# Mutating a nanobody against a bacterial lipoyl-binding domain

The target is a bacterial lipoyl-binding domain-containing protein, and the binder is a nanobody of 117 residues.

Target sequence: MPIVAETAGTLWKIIAAPGAAQARDATLVIIESMKMEIPVEAPADGYVVEYRVTEGELVEEGQVLALYIPAD

Starting nanobody sequence: QVQLQESGGGLVQPGGSLRLSCAASGSTDGIGRMGWYRQAPGKQRELVAAINRRGIATYADSVKGRFTISRDNAKNTVYLQMNSLKPEDTAVYYCTAYDKLVHTRYWGQGTQVTVSS

The site combines an exposed strand, target M36 to E41, with neighbouring loops. It offers acidic side chains at E6, D25 and E41 and nonpolar surfaces at V4, M36, P39 and P43. The nanobody meets it mainly through its three binding loops, CDR1 to CDR3. Residues are numbered sequentially along each chain, without an antibody numbering scheme.

All structures and changes in binding described here are computed, and none has been checked by experiment. Each mutant is made from the best design so far and compared with it.

## L to R at position 101

The binder bearing R101 is predicted to engage the target about as tightly as the starting design does. In CDR3, L101 only grazes target P43, and the longer arginine merely brushes target M1, P43 and A44. Its charge finds no partner, and the mutation is not kept.

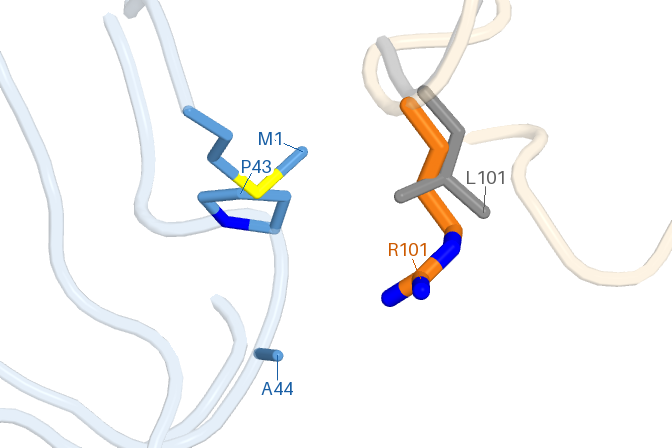
L to R at position 101 beside target M1, P43 and A44, with the old side chain gray, the new one orange and target residues blue. Throughout, dashed lines are the polar contacts of just the one model drawn; the text counts only contacts that most of the models share.

## D to E at position 29 and R to Y at position 54

The E29/Y54 mutant is predicted to bind less strongly. Beforehand, D29 in CDR1 makes a backbone hydrogen bond with target R24, while R54 in CDR2 rests against target D25. Tyrosine removes a positive charge beside that acid, but the mutant cannot be placed reliably, so the cause stays open. Neither mutation is kept.

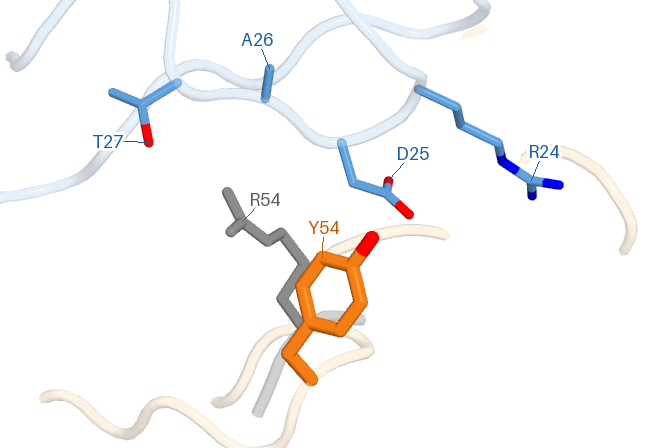
R to Y at position 54, with target R24, D25, A26 and T27.

## R to F at position 33 and Y to R at position 98

With F33 and R98, the predicted interaction is severely undermined. R33 in CDR1 forms salt bridges with target E6 and E41 and hydrogen-bonds to the backbone of target P39, while Y98 in CDR3 lies against target E6. Phenylalanine can make none of those polar bonds, and an arginine at 98 apparently does not compensate. No dependable arrangement emerges, and the pair is discarded.

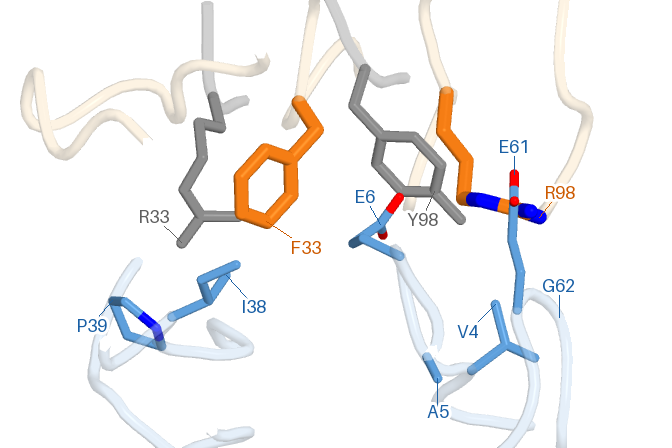
R to F at position 33 and Y to R at position 98, with target residues including E6, I38 and P39.

## K to L at position 100

In the presence of L100, modelled binding appears enhanced. K100 in CDR3 forms a salt bridge with target D25, hydrogen-bonds to the backbone of target A42 and leans on target P43. Leucine keeps only the proline contact. Exposed polar bonds compete with water, so a nonpolar fit against the ring may be worth more than lysine's bonds here. This mutant becomes the best design so far.

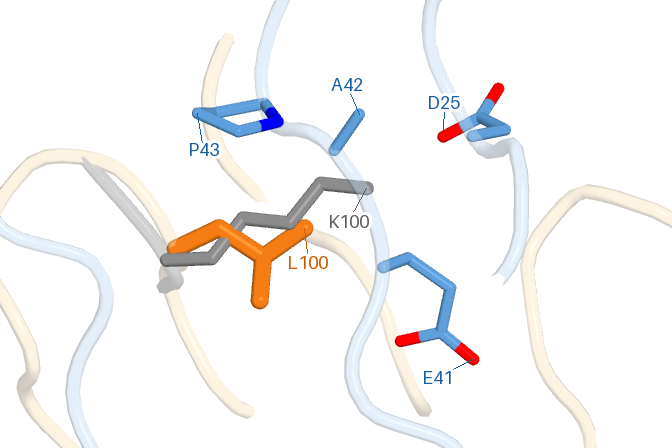
K to L at position 100, with target D25, E41, A42 and P43.

## R to W at position 54 and Y to F at position 59

Per the model, binding with W54 and F59 moves sharply downward. In CDR2, R54 lies against target D25, and Y59 only skims target M36. A bulky, uncharged indole may suit the acidic loop poorly, but without a trustworthy structure its effect cannot be separated from the loss of the tyrosine hydroxyl. Both are dropped.

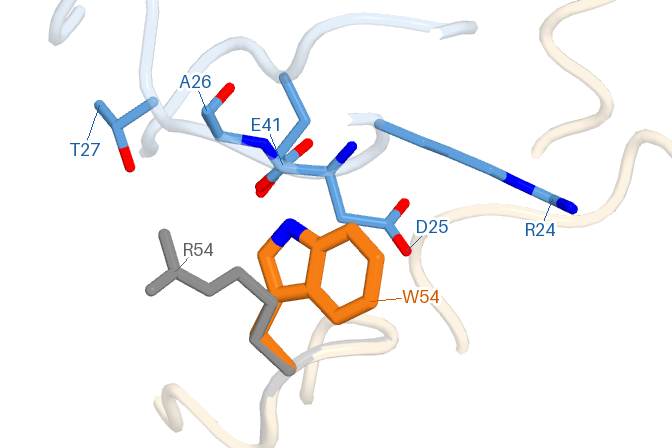
R to W at position 54, overlaid on the earlier design's pose, with target R24 to T27 and E41.

## D to Y at position 29 and N to K at position 52

The Y29/K52 combination is predicted to be strongly affinity-reducing. D29 has its backbone bond with target R24, and N52 in CDR2 both touches and hydrogen-bonds to target E41. Lysine complements that glutamate in charge, yet may be too long for the space asparagine fills. The mutant's position on the target is uncertain, and it is set aside.

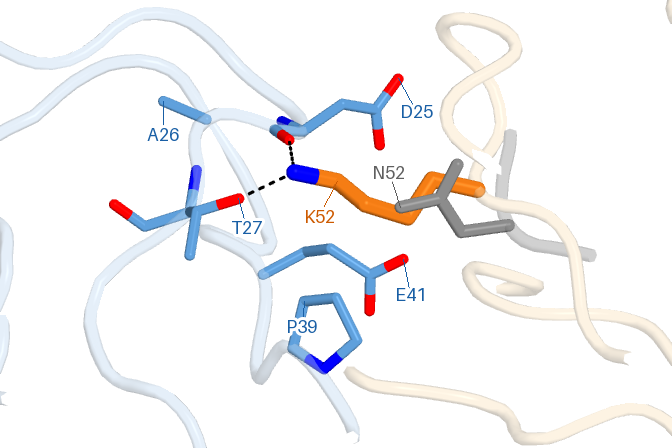
N to K at position 52, with target residues including D25, P39 and E41.

## R to K at position 54

The binder bearing K54 is expected to hold the target about as tightly as the best design so far. Lysine rests against target D25 just as arginine does, suggesting that either long, positive side chain serves here. R54 stays.

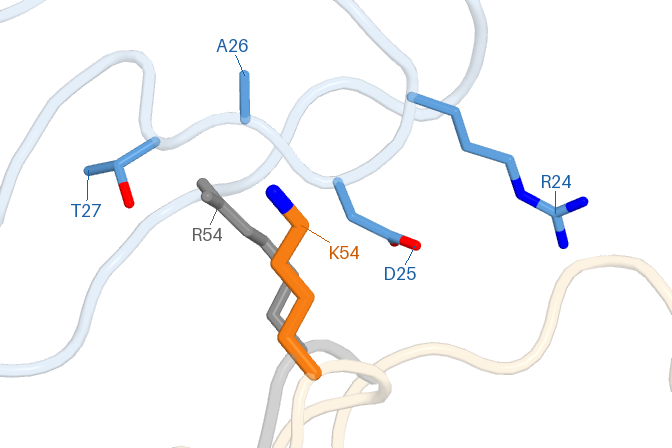
R to K at position 54, with target R24, D25, A26 and T27.

## R to F at position 33 and Y to D at position 98

The F33/D98 mutant is predicted to bind far less strongly, and it yields no credible complex. Phenylalanine again removes the groups through which R33 bonds to target E6, E41 and P39. Aspartate also puts a negative charge where Y98 meets target E6. Either could be costly, and neither is carried forward.

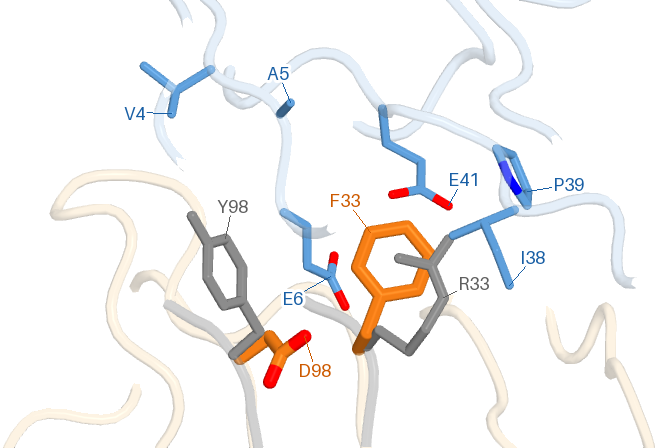
R to F at position 33 and Y to D at position 98, overlaid on the earlier design's pose, with target residues including E6, P39 and E41.

## R to N at position 53 and R to I at position 54

With N53 and I54, the computed interaction is badly undermined. Both CDR2 arginines lie against target D25, and R53 forms a salt bridge with it despite the nearby positive charge of target R24. Removing both charges plausibly deprives D25 of its partners, although the new contacts cannot be established. The arginines stay.

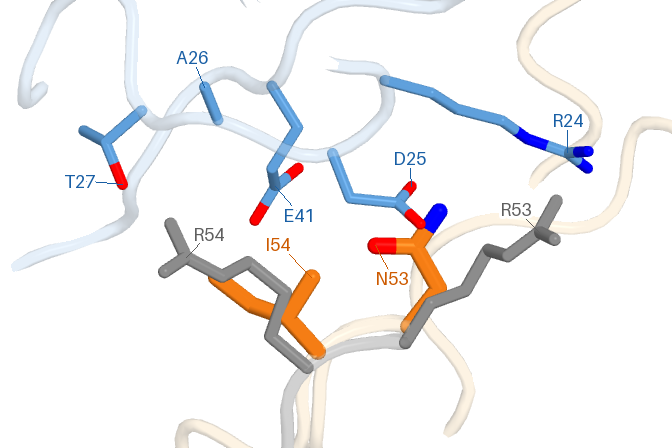
R to N at position 53 and R to I at position 54, overlaid on the earlier design's pose, with target R24 to T27 and E41.

## D to N at position 29

In the presence of N29, predicted binding appears essentially unaffected. The backbone hydrogen bond with target R24 survives, so the negative charge of D29 seems dispensable. With nothing gained, D29 remains.

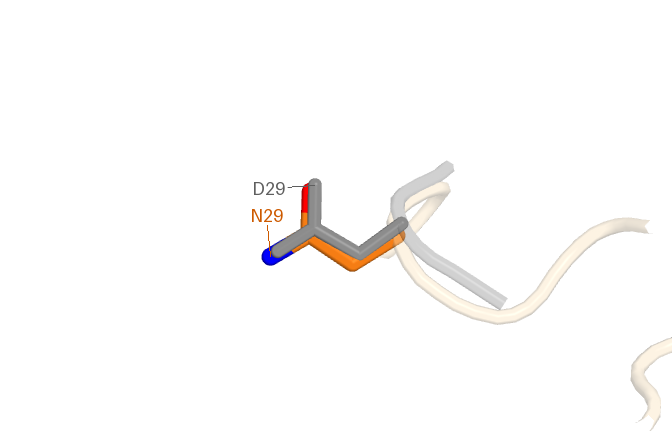
D to N at position 29, with no target residue close enough to be drawn.

## R to Y at position 33 and T to S at position 58

Modelled binding with Y33 and S58 moves steeply downward. Tyrosine can donate a hydrogen bond but cannot reproduce the salt bridges from R33 to target E6 and E41. In CDR2, serine lacks the methyl group of T58, a residue that sits against target M36. The binding geometry is unresolved, and both mutations are dropped.

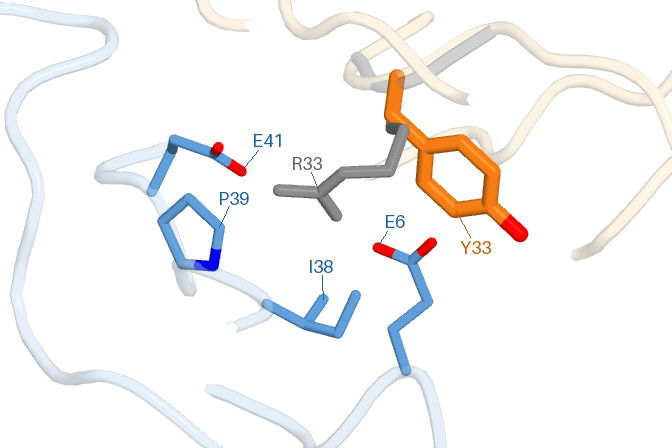
R to Y at position 33, overlaid on the earlier design's pose, with target E6, I38, P39 and E41.

## T to W at position 58 and R to H at position 105

The W58/H105 pair is computed to be affinity-reducing. W58 leaves target M36 for P39 and hydrogen-bonds to the backbone of target E37. In CDR3, H105 touches target E6 and bonds to its backbone, but the salt bridge of R105 is gone. Elsewhere, binder R33 loses its packing against E6, while binder R54 gains hydrogen bonds to target D25 and T27. The gains apparently fail to cover the losses, and the mutant is not kept.

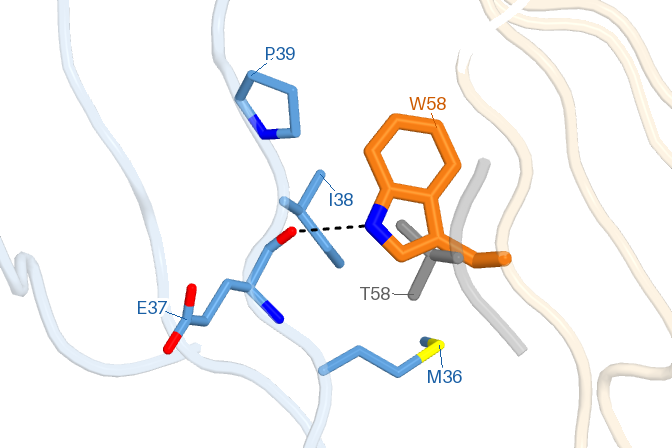
T to W at position 58, with target M36, E37, I38 and P39.

## T to N at position 58 and L to I at position 101

The binder bearing N58 and I101 is predicted to engage the target more tightly than the best design so far. N58 keeps threonine's contact with target M36, adds target I38 and hydrogen-bonds to the backbone of target E37. A small polar residue seems suited to this exposed strand. I101 settles against target M1, which leucine only grazes. Both mutations join L100 in the best design so far.

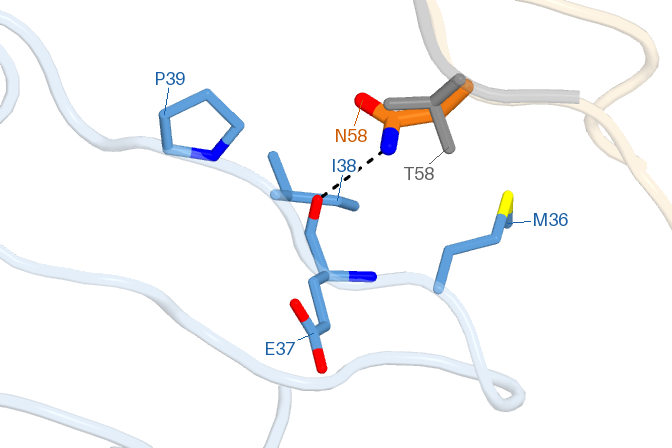
T to N at position 58, with target M36, E37, I38 and P39.

## R to N at position 33 and N to R at position 52

The N33/R52 mutant is expected to bind much less strongly. It exchanges two residues that both contact target E41, so net charge is conserved. However, asparagine is probably too short to span target E6 and E41 as R33 does, and arginine may crowd the place of N52. No reliable structure is available to test these ideas, and the exchange is discarded.

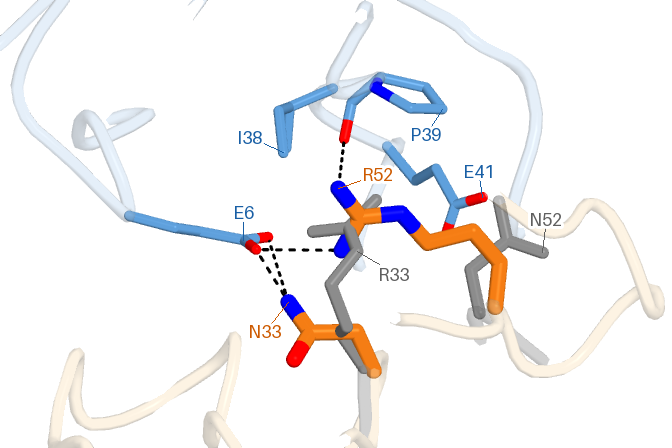
R to N at position 33 and N to R at position 52, with target E6, I38, P39 and E41.

## I to L at position 101

With leucine restored at 101, the predicted interaction is essentially undisturbed. The contact with target M1 fades to a light touch, and binder R54 gains a hydrogen bond to the backbone of target D25. Because this reversal costs little, N58 is the likelier source of the earlier gain. I101 stays.

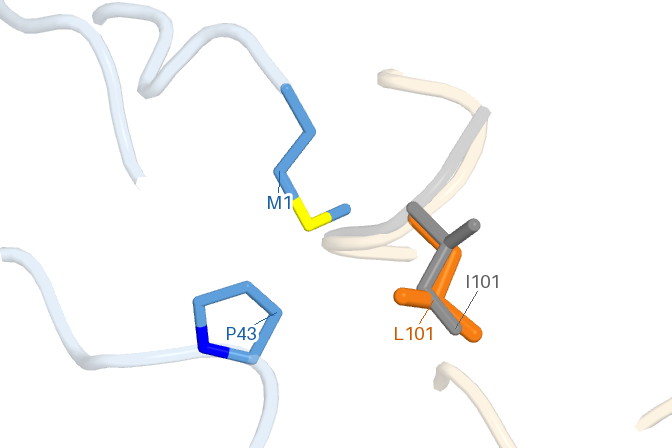
I to L at position 101, with target M1 and P43.

## Y to W at position 98 and L to R at position 100

In the presence of W98 and R100, computed binding appears enhanced. The larger ring of W98 keeps the contact with target E6 and extends to target V4. R100 still lies on target P43 and, though close to the positive target R24, recovers the bonds to target D25 and A42 that lysine made. Binder R33 now meets target I38 and gives up its bonds to target P39 and E41.

Since leucine outperforms lysine in the predictions, the recovered bonds need not explain the gain, which may come from either mutation. The pair enters the best design so far.

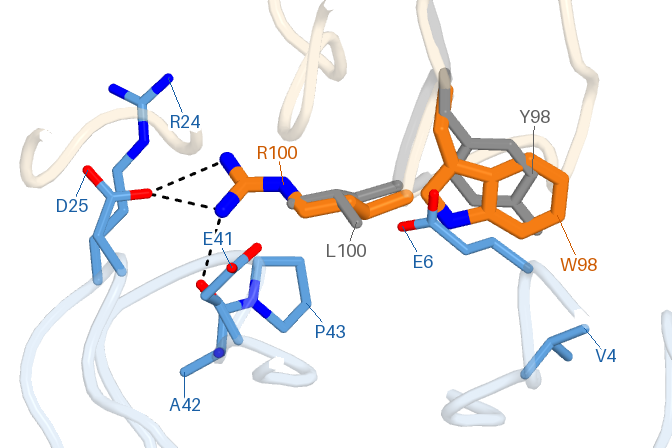
Y to W at position 98 and L to R at position 100, with target residues including V4, E6, D25 and P43.

## R to L at position 100 and H to P at position 103

Per the model, binding with L100 and P103 moves downward. Leucine keeps only target P43. In CDR3, H103 touches target P2 and V4 and hydrogen-bonds to the P2 backbone, whereas proline, which cannot donate a hydrogen bond, retains only V4. Binder R33 regains its earlier bonds but leaves target I38, and binder I56 and I101 lose target P39 and M1, respectively. Leucine served well before, so proline is a reasonable suspect, though not an isolated one. Neither is kept.

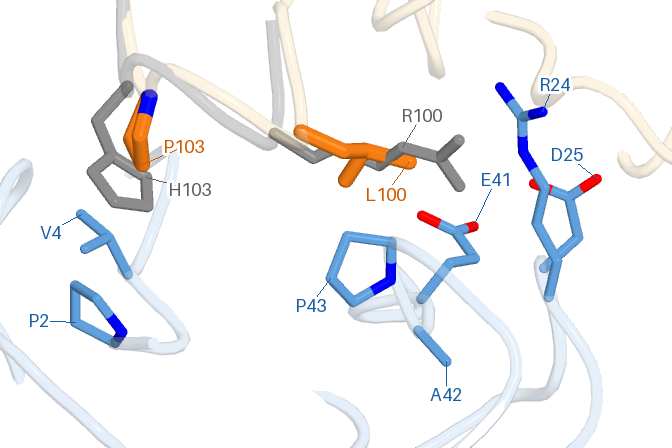
R to L at position 100 and H to P at position 103, with target residues including P2, V4, D25 and P43.

## D to E at position 29 and N to E at position 52

The E29/E52 pair is predicted to be strongly affinity-reducing. E29 preserves the backbone bond with target R24. E52 touches target P39, which binder I56 no longer does, and replaces the hydrogen bond to target E41 with a close approach of two negative charges. That repulsion is the likeliest cause, and added packing of binder R105 against target E6 does not offset the loss. The mutant is dropped.

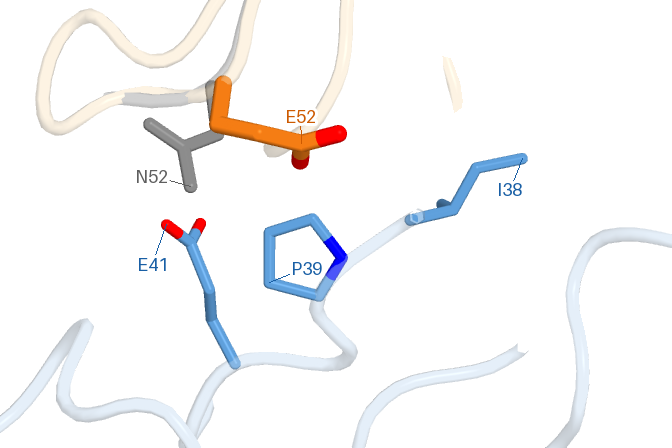
N to E at position 52, with target I38, P39 and E41.

## N to I at position 58 and I to L at position 101

The binder bearing I58 and L101 is expected to engage the target less tightly than the best design so far. I58 touches target I38 but loses both M36 and the hydrogen bond to the E37 backbone, while L101 loosens the contact with target M1. Binder R33 again trades target I38 for its earlier bonds, and binder I56 leaves target P39. Leucine at 101 was neutral in an earlier background, which points toward position 58. Neither mutation is kept.

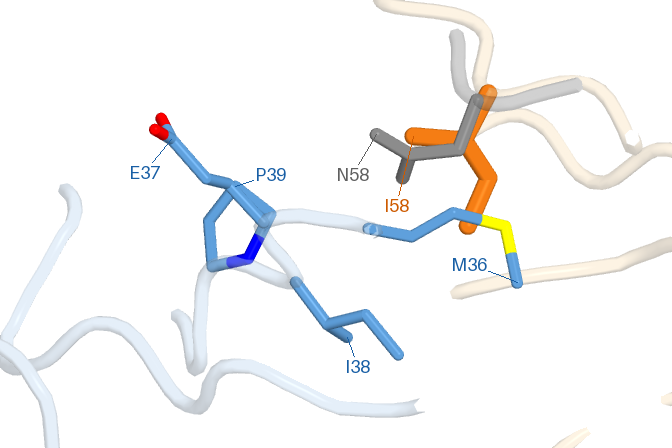
N to I at position 58, with target M36, E37, I38 and P39.

## What the predictions favor

The best design overall carries T to N at position 58, Y to W at position 98, K to R at position 100 and L to I at position 101. It is predicted to bind far more strongly than the starting nanobody, with a confidently modelled interface.

Final sequence: QVQLQESGGGLVQPGGSLRLSCAASGSTDGIGRMGWYRQAPGKQRELVAAINRRGIANYADSVKGRFTISRDNAKNTVYLQMNSLKPEDTAVYYCTAWDRIVHTRYWGQGTQVTVSS

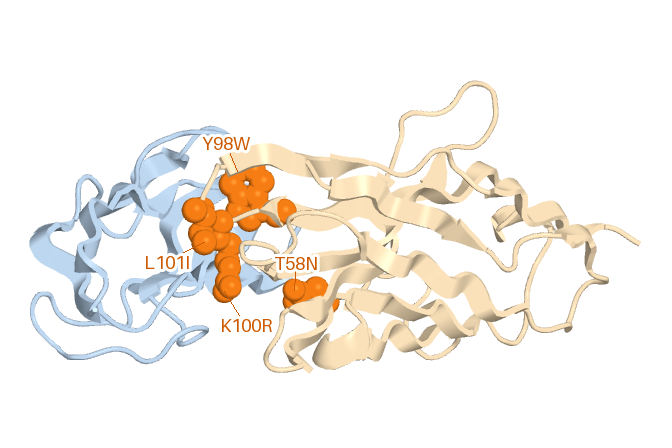
The whole final complex, with the target pale blue, the binder pale orange and side chains that differ from the start as orange spheres.

The predictions favor positive side chains facing the target's acids: binder R33 and R105 at E6, and binder R53 with arginine or lysine at 54 beside D25. Target E41 appears to want a short, neutral hydrogen-bonding partner such as N52. Every mutant replacing R33 or N52 fares much worse in the models, although each carries a second mutation.

Along the target strand from M36 to I38, the predictions favor a compact polar residue, binder N58, with framework L47 also covering M36. In CDR3, they favor a broad aromatic at 98 over target V4 and E6, histidine at 103 beside target P2, and arginine or leucine at 100 against target P43. Position 101 tolerates several side chains, and position 29 does not seem to need its charge.

The predictions argue against placing an acid beside target E41, stripping positive charge from around target E6 or D25, and introducing bulky or nonpolar residues at binder positions 54 and 58.